# Design review: a nanobody against CopZ

The target was CopZ from Bacillota, a copper chaperone that carries the metal on a pair of cysteines.

Target sequence, possibly one domain of the protein: MEKQTFIVEGMSCNHCKNAVETAVGALPGVKTAEVDLAAKQLTVEFDASILSIARIKSAIEEQGYDVA

Starting nanobody (VHH): QVQLQESGGGLVQPGSSLRLSCAASGFTFEDHPMHWVRQAPGKGPEWVSIINKRGRRTNYATSVKGRFSISRDNPSKTLYLQMNSLRPEDSAVYYCARDRPYYESSSDDFDDHFYRGQGTQVTVSS

The two are predicted to dock like this:
């Protein structure tokens, strides 16, 4: 399991948090996906043998948010 | 202060198209993702769509995906919703919305997550 933190721009409300956590948490290989709204960060625990960092970033962006 | 003014609603028949507009002021429009939210009579609010600050990434509720298209023009501070193939179940007041920061919300209610305007009525009726 790897743990990666992403800086997510435009994510300031609980709706935003729920959208991002739900989308990323649904990816195969994700153990946890937790947003910190104050830091504008998403922290993901995932199986790097089946899920890439690029795919996680893509999932965040598909929700309409930008990844720094 | 955040100000949002929706327009372009009306009464149309099923299968018709409408284009909604939203004029934004009181904040730096191009720094924020923008949303559309709708509310039918007697129902809770329903999130419809998001567009990111540069307008390159979008997402939609399942009920409207493939029929609605969100867009923005940052120089004119304007948000749009193109609604095609309208159905009676799309009838609602449509609100242009910007995220309300979590530290300004006093509740977890959906209505407390957004700044929104007065709305524009869309009625789809045969």
């Amino acid at each position: 399991m790897e743990k990666q933190t992403f800086i997510v721009e435009g994510m300031s409300c609980n709706h935003c948090k729920n959208a991002v956590e739900t989308a990323v948490g649904a990816l195969p290989g994700v153990k946890t996906a937790e947003v910190d709204l104050a830091a504008k960060q998403l922290t993901v625990e995932f199986d790097a043998s089946i899920l890439s960092i690029a795919r996680i970033k893509s999932a965040i962006e598909e929700q309409g948010y930008d990844v720094a | 202060q955040v100000q949002l003014q929706e327009s372009g609603g009306g009464l149309v028949q099923p299968g018709s198209s409408l284009r909604l507009s939203c004029a934004a002021s009181g904040f730096t429009f191009e720094d924020h993702p923008m949303h559309w939210v709708r509310q039918a009579p007697g129902k809770g609010p329903e999130w419809v769509s998001i567009i990111n600050k540069r307008g390159r990434r979008t997402n939609y509720a399942t009920s409207v995906k493939g029929r609605f298209s969100i867009s923005r023009d940052n120089p004119s501070k304007t948000l749009y919703l193109q609604m095609n193939s309208l159905r009676p179940e799309d009838s609602a007041v449509y609100y242009c919305a910007r995220d309300r920061p979590y530290y300004e919300s006093s509740s977890d209610d959906f209505d407390d997550h957004f700044y929104r305007g007065q709305g524009t009525q869309v009625t789809v009726s045969s």

The site on CopZ comprised a loop and helix running from Glu9 to Cys16, the neighbouring loop residues Leu37 and Ala38, and a second helix and loop from Glu61 to Asp66. Residues are numbered sequentially along each chain, without an antibody scheme. All structures and changes in binding were computed, and none was measured.

## 1. Thr58Asn

Thr58, in the binder's CDR2, only grazed target Glu62. The mutant showed no predicted change from the baseline, at this stage the starting design, and was not kept. Asparagine made the same marginal contact, so this position probably contributed little.

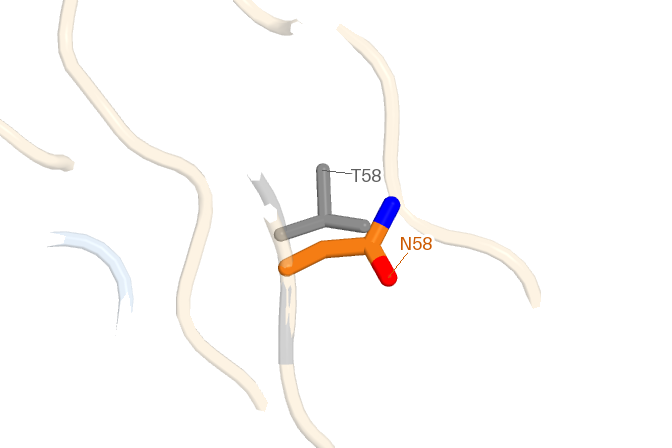
Thr58Asn, with the old side chain gray and the new one orange; target residues, blue in these close-ups, are too distant to appear here. These views use one predicted model apiece and draw its polar contacts as dashes; some don't hold up in repeat predictions, and the text doesn't count them.

## 2. Asn52Lys

Asn52 in CDR2 rested on target Gly64 and hydrogen-bonded to Asp66. The predicted verdict was a severely impaired binder, and asparagine stayed. No reliable pose emerged. Although lysine could in principle pair with Asp66, it may have been too long for a position so close to the target.

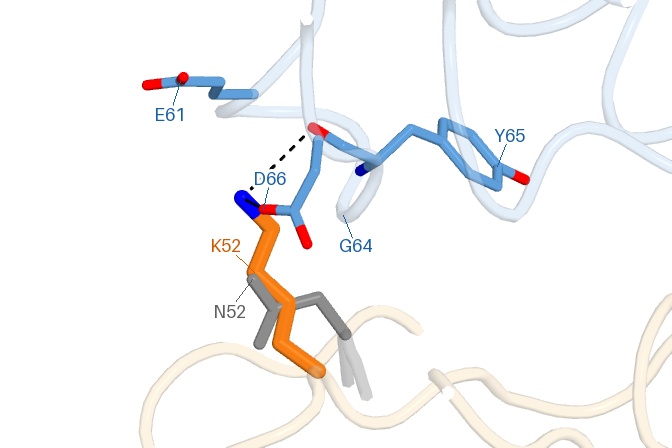
Asn52Lys beside target Glu61, Gly64, Tyr65 and Asp66.

## 3. Asn52Pro

Proline replaced the same binder asparagine, the partner of target Gly64 and Asp66. Modelled binding weakened relative to the baseline, and the mutant was dropped. Its placement on CopZ was uncertain. Both results at this position were consistent with a need for a short hydrogen-bond donor facing Asp66.

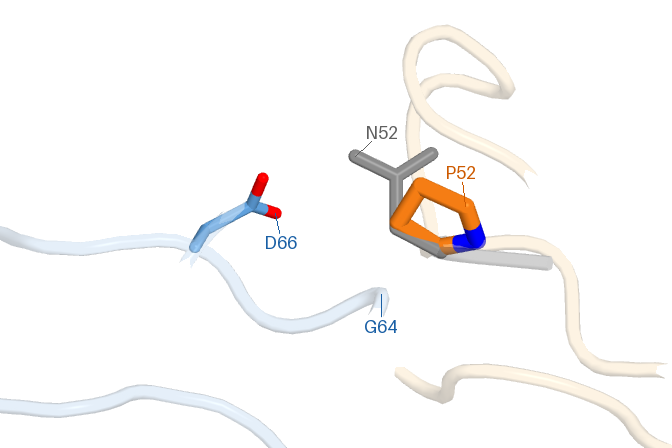
Asn52Pro with target Gly64 and Asp66.

## 4. Tyr102Trp

Tyr102 in CDR3 lay against target Leu37 and Ala38 and shared a backbone-to-backbone hydrogen bond with Ser12. With tryptophan, predicted binding held, and the baseline kept tyrosine. All three contacts survived, suggesting that either aromatic side chain could cover this small hydrophobic patch.

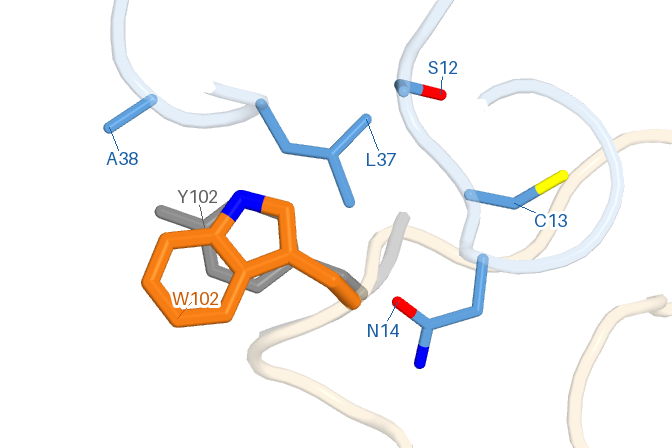
Tyr102Trp near target Ser12, Leu37 and Ala38.

## 5. Asp99His

Asp99 in CDR3 sat against the target's two cysteines, Cys13 and Cys16. The computed binding call for histidine was a large loss, so it was rejected. The complex could not be modelled with confidence. An imidazole ring may have needed more room than the cysteine loop offered.

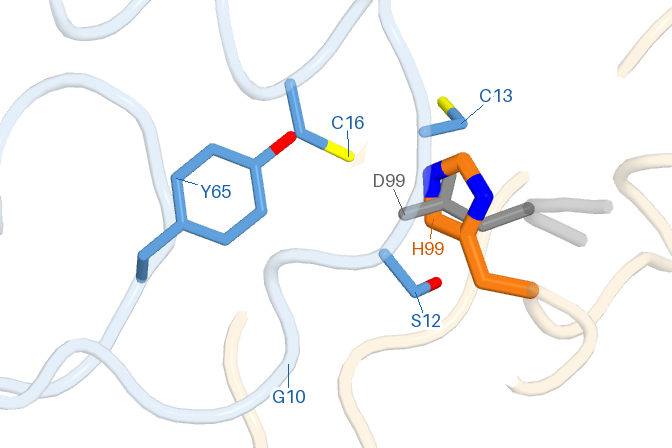
Asp99His among target Gly10, Ser12, Cys13, Cys16 and Tyr65.

## 6. Asp99Trp

Binder Asp99, next to target Cys13 and Cys16, was changed to tryptophan. The prediction was a steep regression from the baseline, which stayed in place. Again there was no dependable pose. Crowding was a plausible cause for both ring replacements, though each also removed a negative charge.

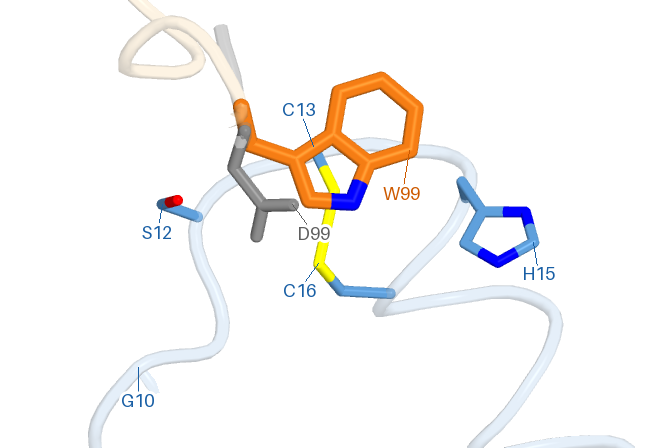
Asp99Trp near target Ser12, Cys13, His15 and Cys16.

## 7. Pro33Asn

Pro33 in CDR1 leaned on target Gly10 and Tyr65. The verdict on the asparagine mutant was a predicted improvement, and it became the baseline.

Asn33 only skimmed target Glu9, Gly10, Gly64 and Tyr65. Elsewhere, binder Arg57 gained a salt bridge to Asp66 and contact with Gly64, while binder Asn52 lost its Gly64 contact. The benefit therefore seemed indirect: removing the rigid proline may have let CDR2 settle differently against the acidic end of the site.

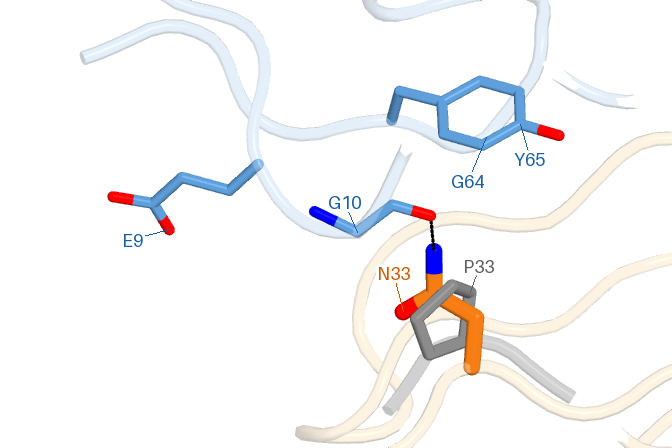
Pro33Asn with target Glu9, Gly10, Gly64 and Tyr65.

## 8. Arg57His, Asp99Trp, Pro101Arg and Tyr102Thr

In CDR2, Arg57 formed salt bridges with target Glu61 and Asp66 and touched Gly64. In CDR3, Asp99 now hydrogen-bonded to target Ser12 and contacted Cys13, Pro101 brushed Ser12, and Tyr102 engaged Ser12, Leu37 and Ala38.

Predicted binding weakened sharply, and none of the four replacements was kept. Without a trustworthy pose, the new contacts were unknown. Asp99Trp had been damaging alone and might have sufficed, so the other three could not be judged.

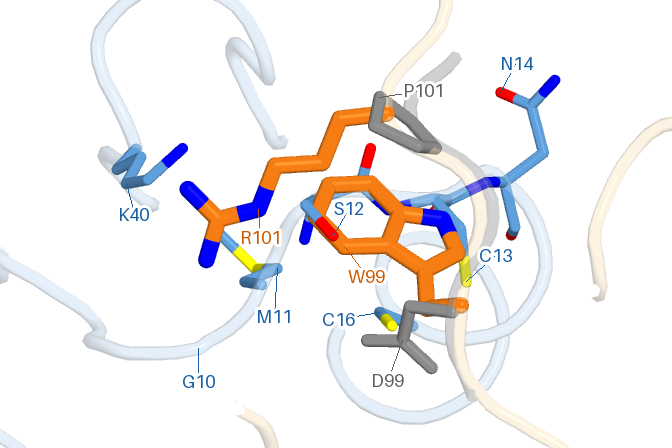
Asp99Trp and Pro101Arg laid onto the earlier design's pose, near target Met11, Ser12, Cys13, Cys16 and Lys40.

## 9. Ile50Leu

Ile50 in CDR2 was seated on target Gly64 and Tyr65. With leucine, computed binding worsened, and isoleucine was retained. Leucine reached the same two residues, but binder Asp99 lost its hydrogen bond to target Ser12. Moving the side chain's branch point may have shifted the binder enough to disturb CDR3.

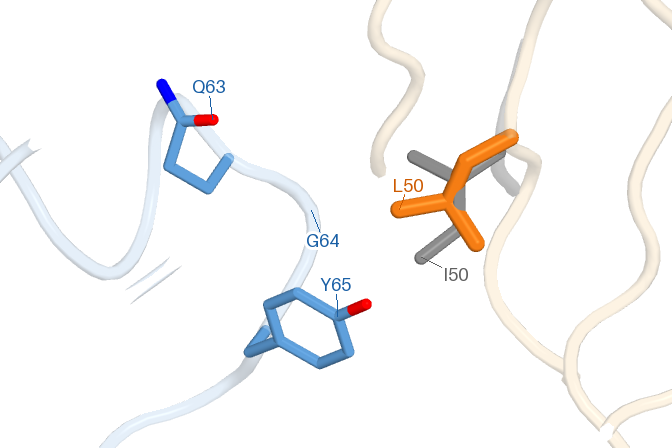
Ile50Leu against target Gln63, Gly64 and Tyr65.

## 10. His113Asp

His113 in CDR3 contacted target Asn14 and His15. The binding call for aspartate was a predicted gain, and the replacement was carried forward.

Asp113 nestled against target Cys13 and His15 and hydrogen-bonded to the His15 backbone, although binder Trp47 lost a hydrogen bond to that histidine. His15 lay in the first turn of a helix, where backbone NH groups typically lack partners and favor a nearby negative charge. Aspartate probably served as a cap for this helix end.

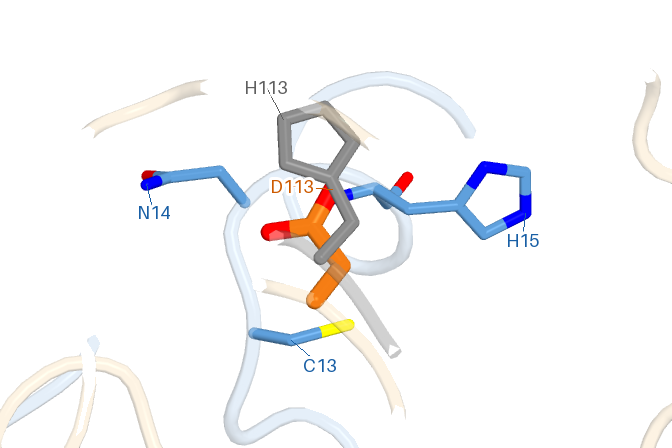
His113Asp beside target Cys13, Asn14 and His15.

## 11. Tyr102Val

Binder Tyr102 still covered target Leu37 and Ala38, with its backbone bonded to that of Ser12. Valine was a modelled regression from the baseline and was discarded. It preserved the backbone bond and the Leu37 contact but no longer reached Ala38. Since tryptophan had been tolerated, the position seemed to need enough surface to span both residues.

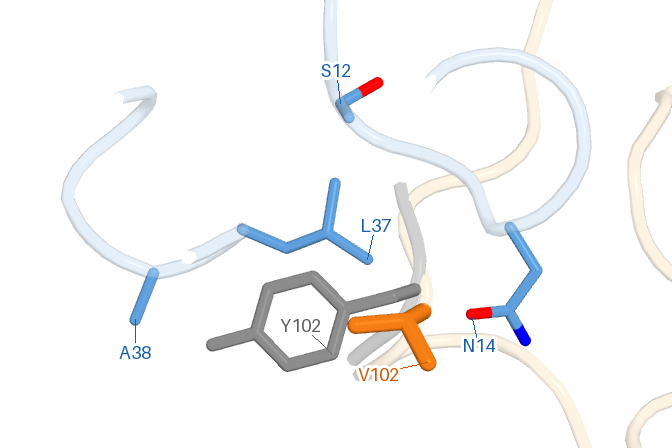
Tyr102Val with target Ser12, Asn14, Leu37 and Ala38.

## 12. Ile50Leu with Asp113 present

Leucine again replaced binder Ile50, over target Gly64 and Tyr65, now in the updated baseline. The predicted verdict was a greatly impaired binder, and Ile50 stayed. The local contacts persisted, but binder Asp113 drew away from target Cys13. In both backgrounds leucine had cost a CDR3 contact, suggesting that isoleucine's shape helped seat the whole interface.

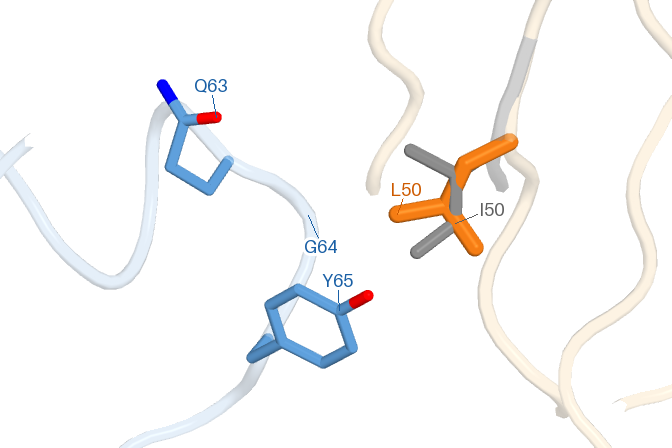
Ile50Leu near target Gln63, Gly64 and Tyr65.

## 13. Lys53Pro, Asp99Ser, Asp108Lys and Phe110Ile

Lys53 in CDR2 formed a salt bridge with target Glu9. In CDR3, Asp99 and Asp108 hydrogen-bonded to target Ser12 and Asn14 respectively, and Phe110 lightly touched His15. Predicted binding improved, and all four replacements entered the baseline.

Ser99 kept the Ser12 bond and rested against target Cys13, while binder Asn52 gained packing against Asp66. Pro53 only grazed target Asp66, Lys108 had no consistent partner, and Ile110 remained marginal at His15. A small, neutral serine may have suited the cysteine loop, but no mutant isolated its effect. The polar links to Glu9 and Asn14 were dispensable in this combination.

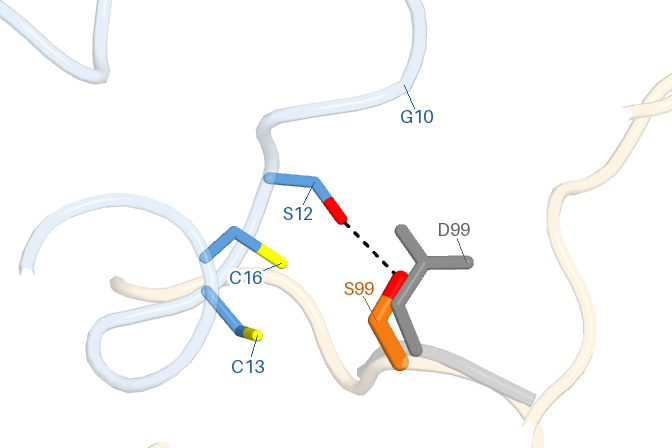
Asp99Ser among target Gly10, Ser12, Cys13 and Cys16.

## 14. Arg57Asn, Arg100Tyr, Asp113Trp and Phe114Tyr

Binder Arg57 bridged target Glu61 and Asp66. In CDR3, Arg100 skirted target Ser12 and Cys13, Asp113 contacted Cys13 through His15, and Phe114 lay on His15. Computed binding worsened greatly, and the set was rejected.

Asn57 hydrogen-bonded to target Asp66 and the Tyr65 backbone, but both salt bridges vanished. Trp113 touched His15 without the backbone bond, Tyr114 made no lasting contact, and Tyr100 only brushed Ser12. Binder Tyr102 also lost its bond to Ser12. New hydrogen bonds from binder Asn33 and Asp112 to the target backbone apparently could not compensate, though no single replacement could be blamed.

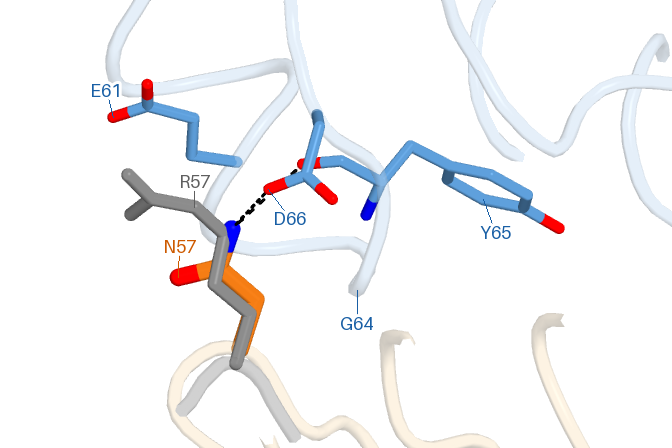
Arg57Asn with target Glu61, Gly64, Tyr65 and Asp66.

## 15. Arg100Leu

Binder Arg100 made only glancing contact with target Ser12 and Cys13. The predicted binding call for leucine was a loss, so arginine remained. Leucine was equally peripheral, while binder Asn52 lost its packing against target Asp66. The contacts at position 100 did not explain the result.

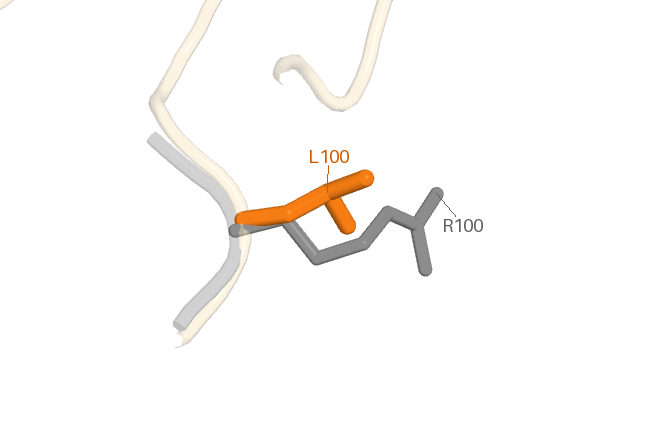
Arg100Leu, with no target residue near enough to be drawn.

## 16. Ile50Leu, Arg57Asn, Ser99Trp and Arg100Thr

Binder Ile50 sat on target Gly64 and Tyr65, and Arg57 paired with Glu61 and Asp66. Binder Ser99 engaged target Ser12 and Cys13, which Arg100 scarcely reached. The mutant was a major predicted regression from the baseline and was set aside. No convincing pose was found. Earlier single replacements made Leu50 and Trp99 the likely liabilities, without clearing the other two.

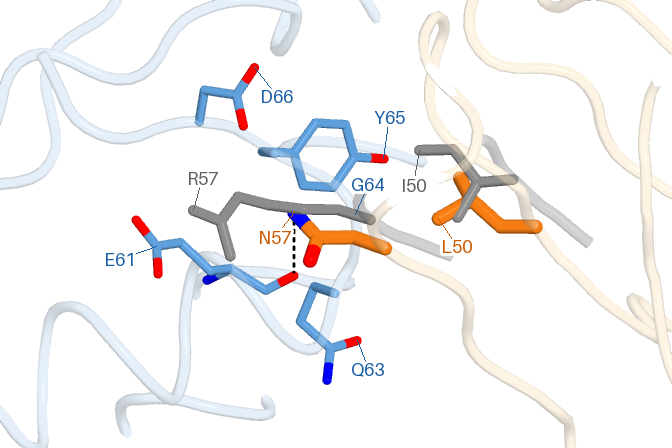
Arg57Asn and Ile50Leu beside target Glu61, Gln63, Gly64, Tyr65 and Asp66.

## 17. Phe114Thr

Phe114 in CDR3 rested against target His15. The computed verdict on threonine was a badly impaired binder, and phenylalanine was kept. The mutant could not be placed reliably. A small polar side chain probably could not stand in for the ring, either against His15 or in supporting CDR3.

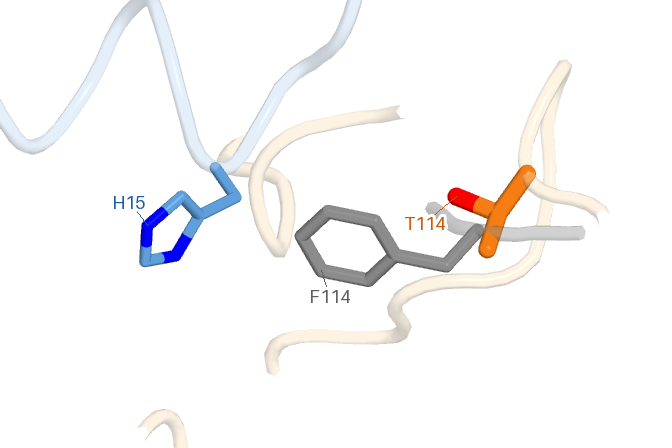
Phe114Thr laid onto the earlier design's pose, next to target His15.

## 18. Ser99Tyr

Binder Ser99 hydrogen-bonded to target Ser12 and touched Cys13. With tyrosine, predicted binding weakened relative to the baseline, and serine stayed. Tyr99 contacted Cys13 and His15 but lacked the Ser12 bond, and binder Asp113 lost its packing against Cys13 and Asn14. As with histidine and tryptophan, a ring here probably crowded the cysteine loop.

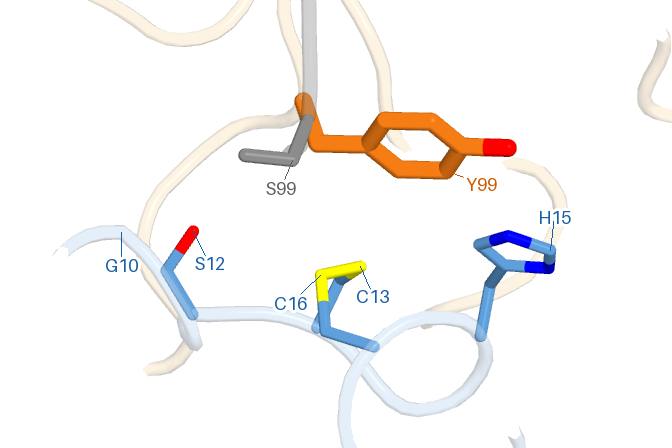
Ser99Tyr among target Gly10, Ser12, Cys13, His15 and Cys16.

## The resulting design

The best design carried Pro33Asn, Lys53Pro, Asp99Ser, Asp108Lys, Phe110Ile and His113Asp. It was predicted to bind far better than the starting nanobody, with moderate confidence in the modelled interface.

Final sequence: QVQLQESGGGLVQPGSSLRLSCAASGFTFEDHNMHWVRQAPGKGPEWVSIINPRGRRTNYATSVKGRFSISRDNPSKTLYLQMNSLRPEDSAVYYCARSRPYYESSSKDIDDDFYRGQGTQVTVSS

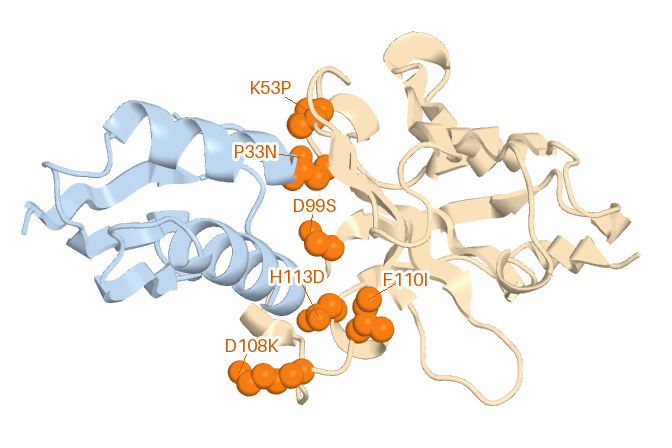
The final complex, with CopZ pale blue, the binder pale orange and the side chains that differ from the start as orange spheres.

## What CopZ wants from a binder

Around the target's cysteines, the predictions favored small polar side chains: aspartate at binder position 113 to accept a hydrogen bond from the His15 backbone, and a compact partner for Ser12 at position 99, such as serine. Aromatic residues flanked these, with binder Trp47 and Phe114 against target His15, and tyrosine or tryptophan at 102 across Leu37 and Ala38.

At the acidic end of the site, the favored arrangement had binder Ile50 over target Gly64 and Tyr65, Asn52 bonded to Asp66, and Arg57 bridging Glu61 and Asp66, apparently helped by asparagine at 33. Binder Asn59 added a hydrogen bond to target Gln63. Arg57 was never replaced alone, and Trp47 and Asn59 were never varied, so their importance was inferred from contacts.

The predictions argued against rings at binder position 99, lysine or proline at 52, valine at 102 and threonine at 114. They also disfavored leucine at 50 and 100, even though it preserved the local contacts.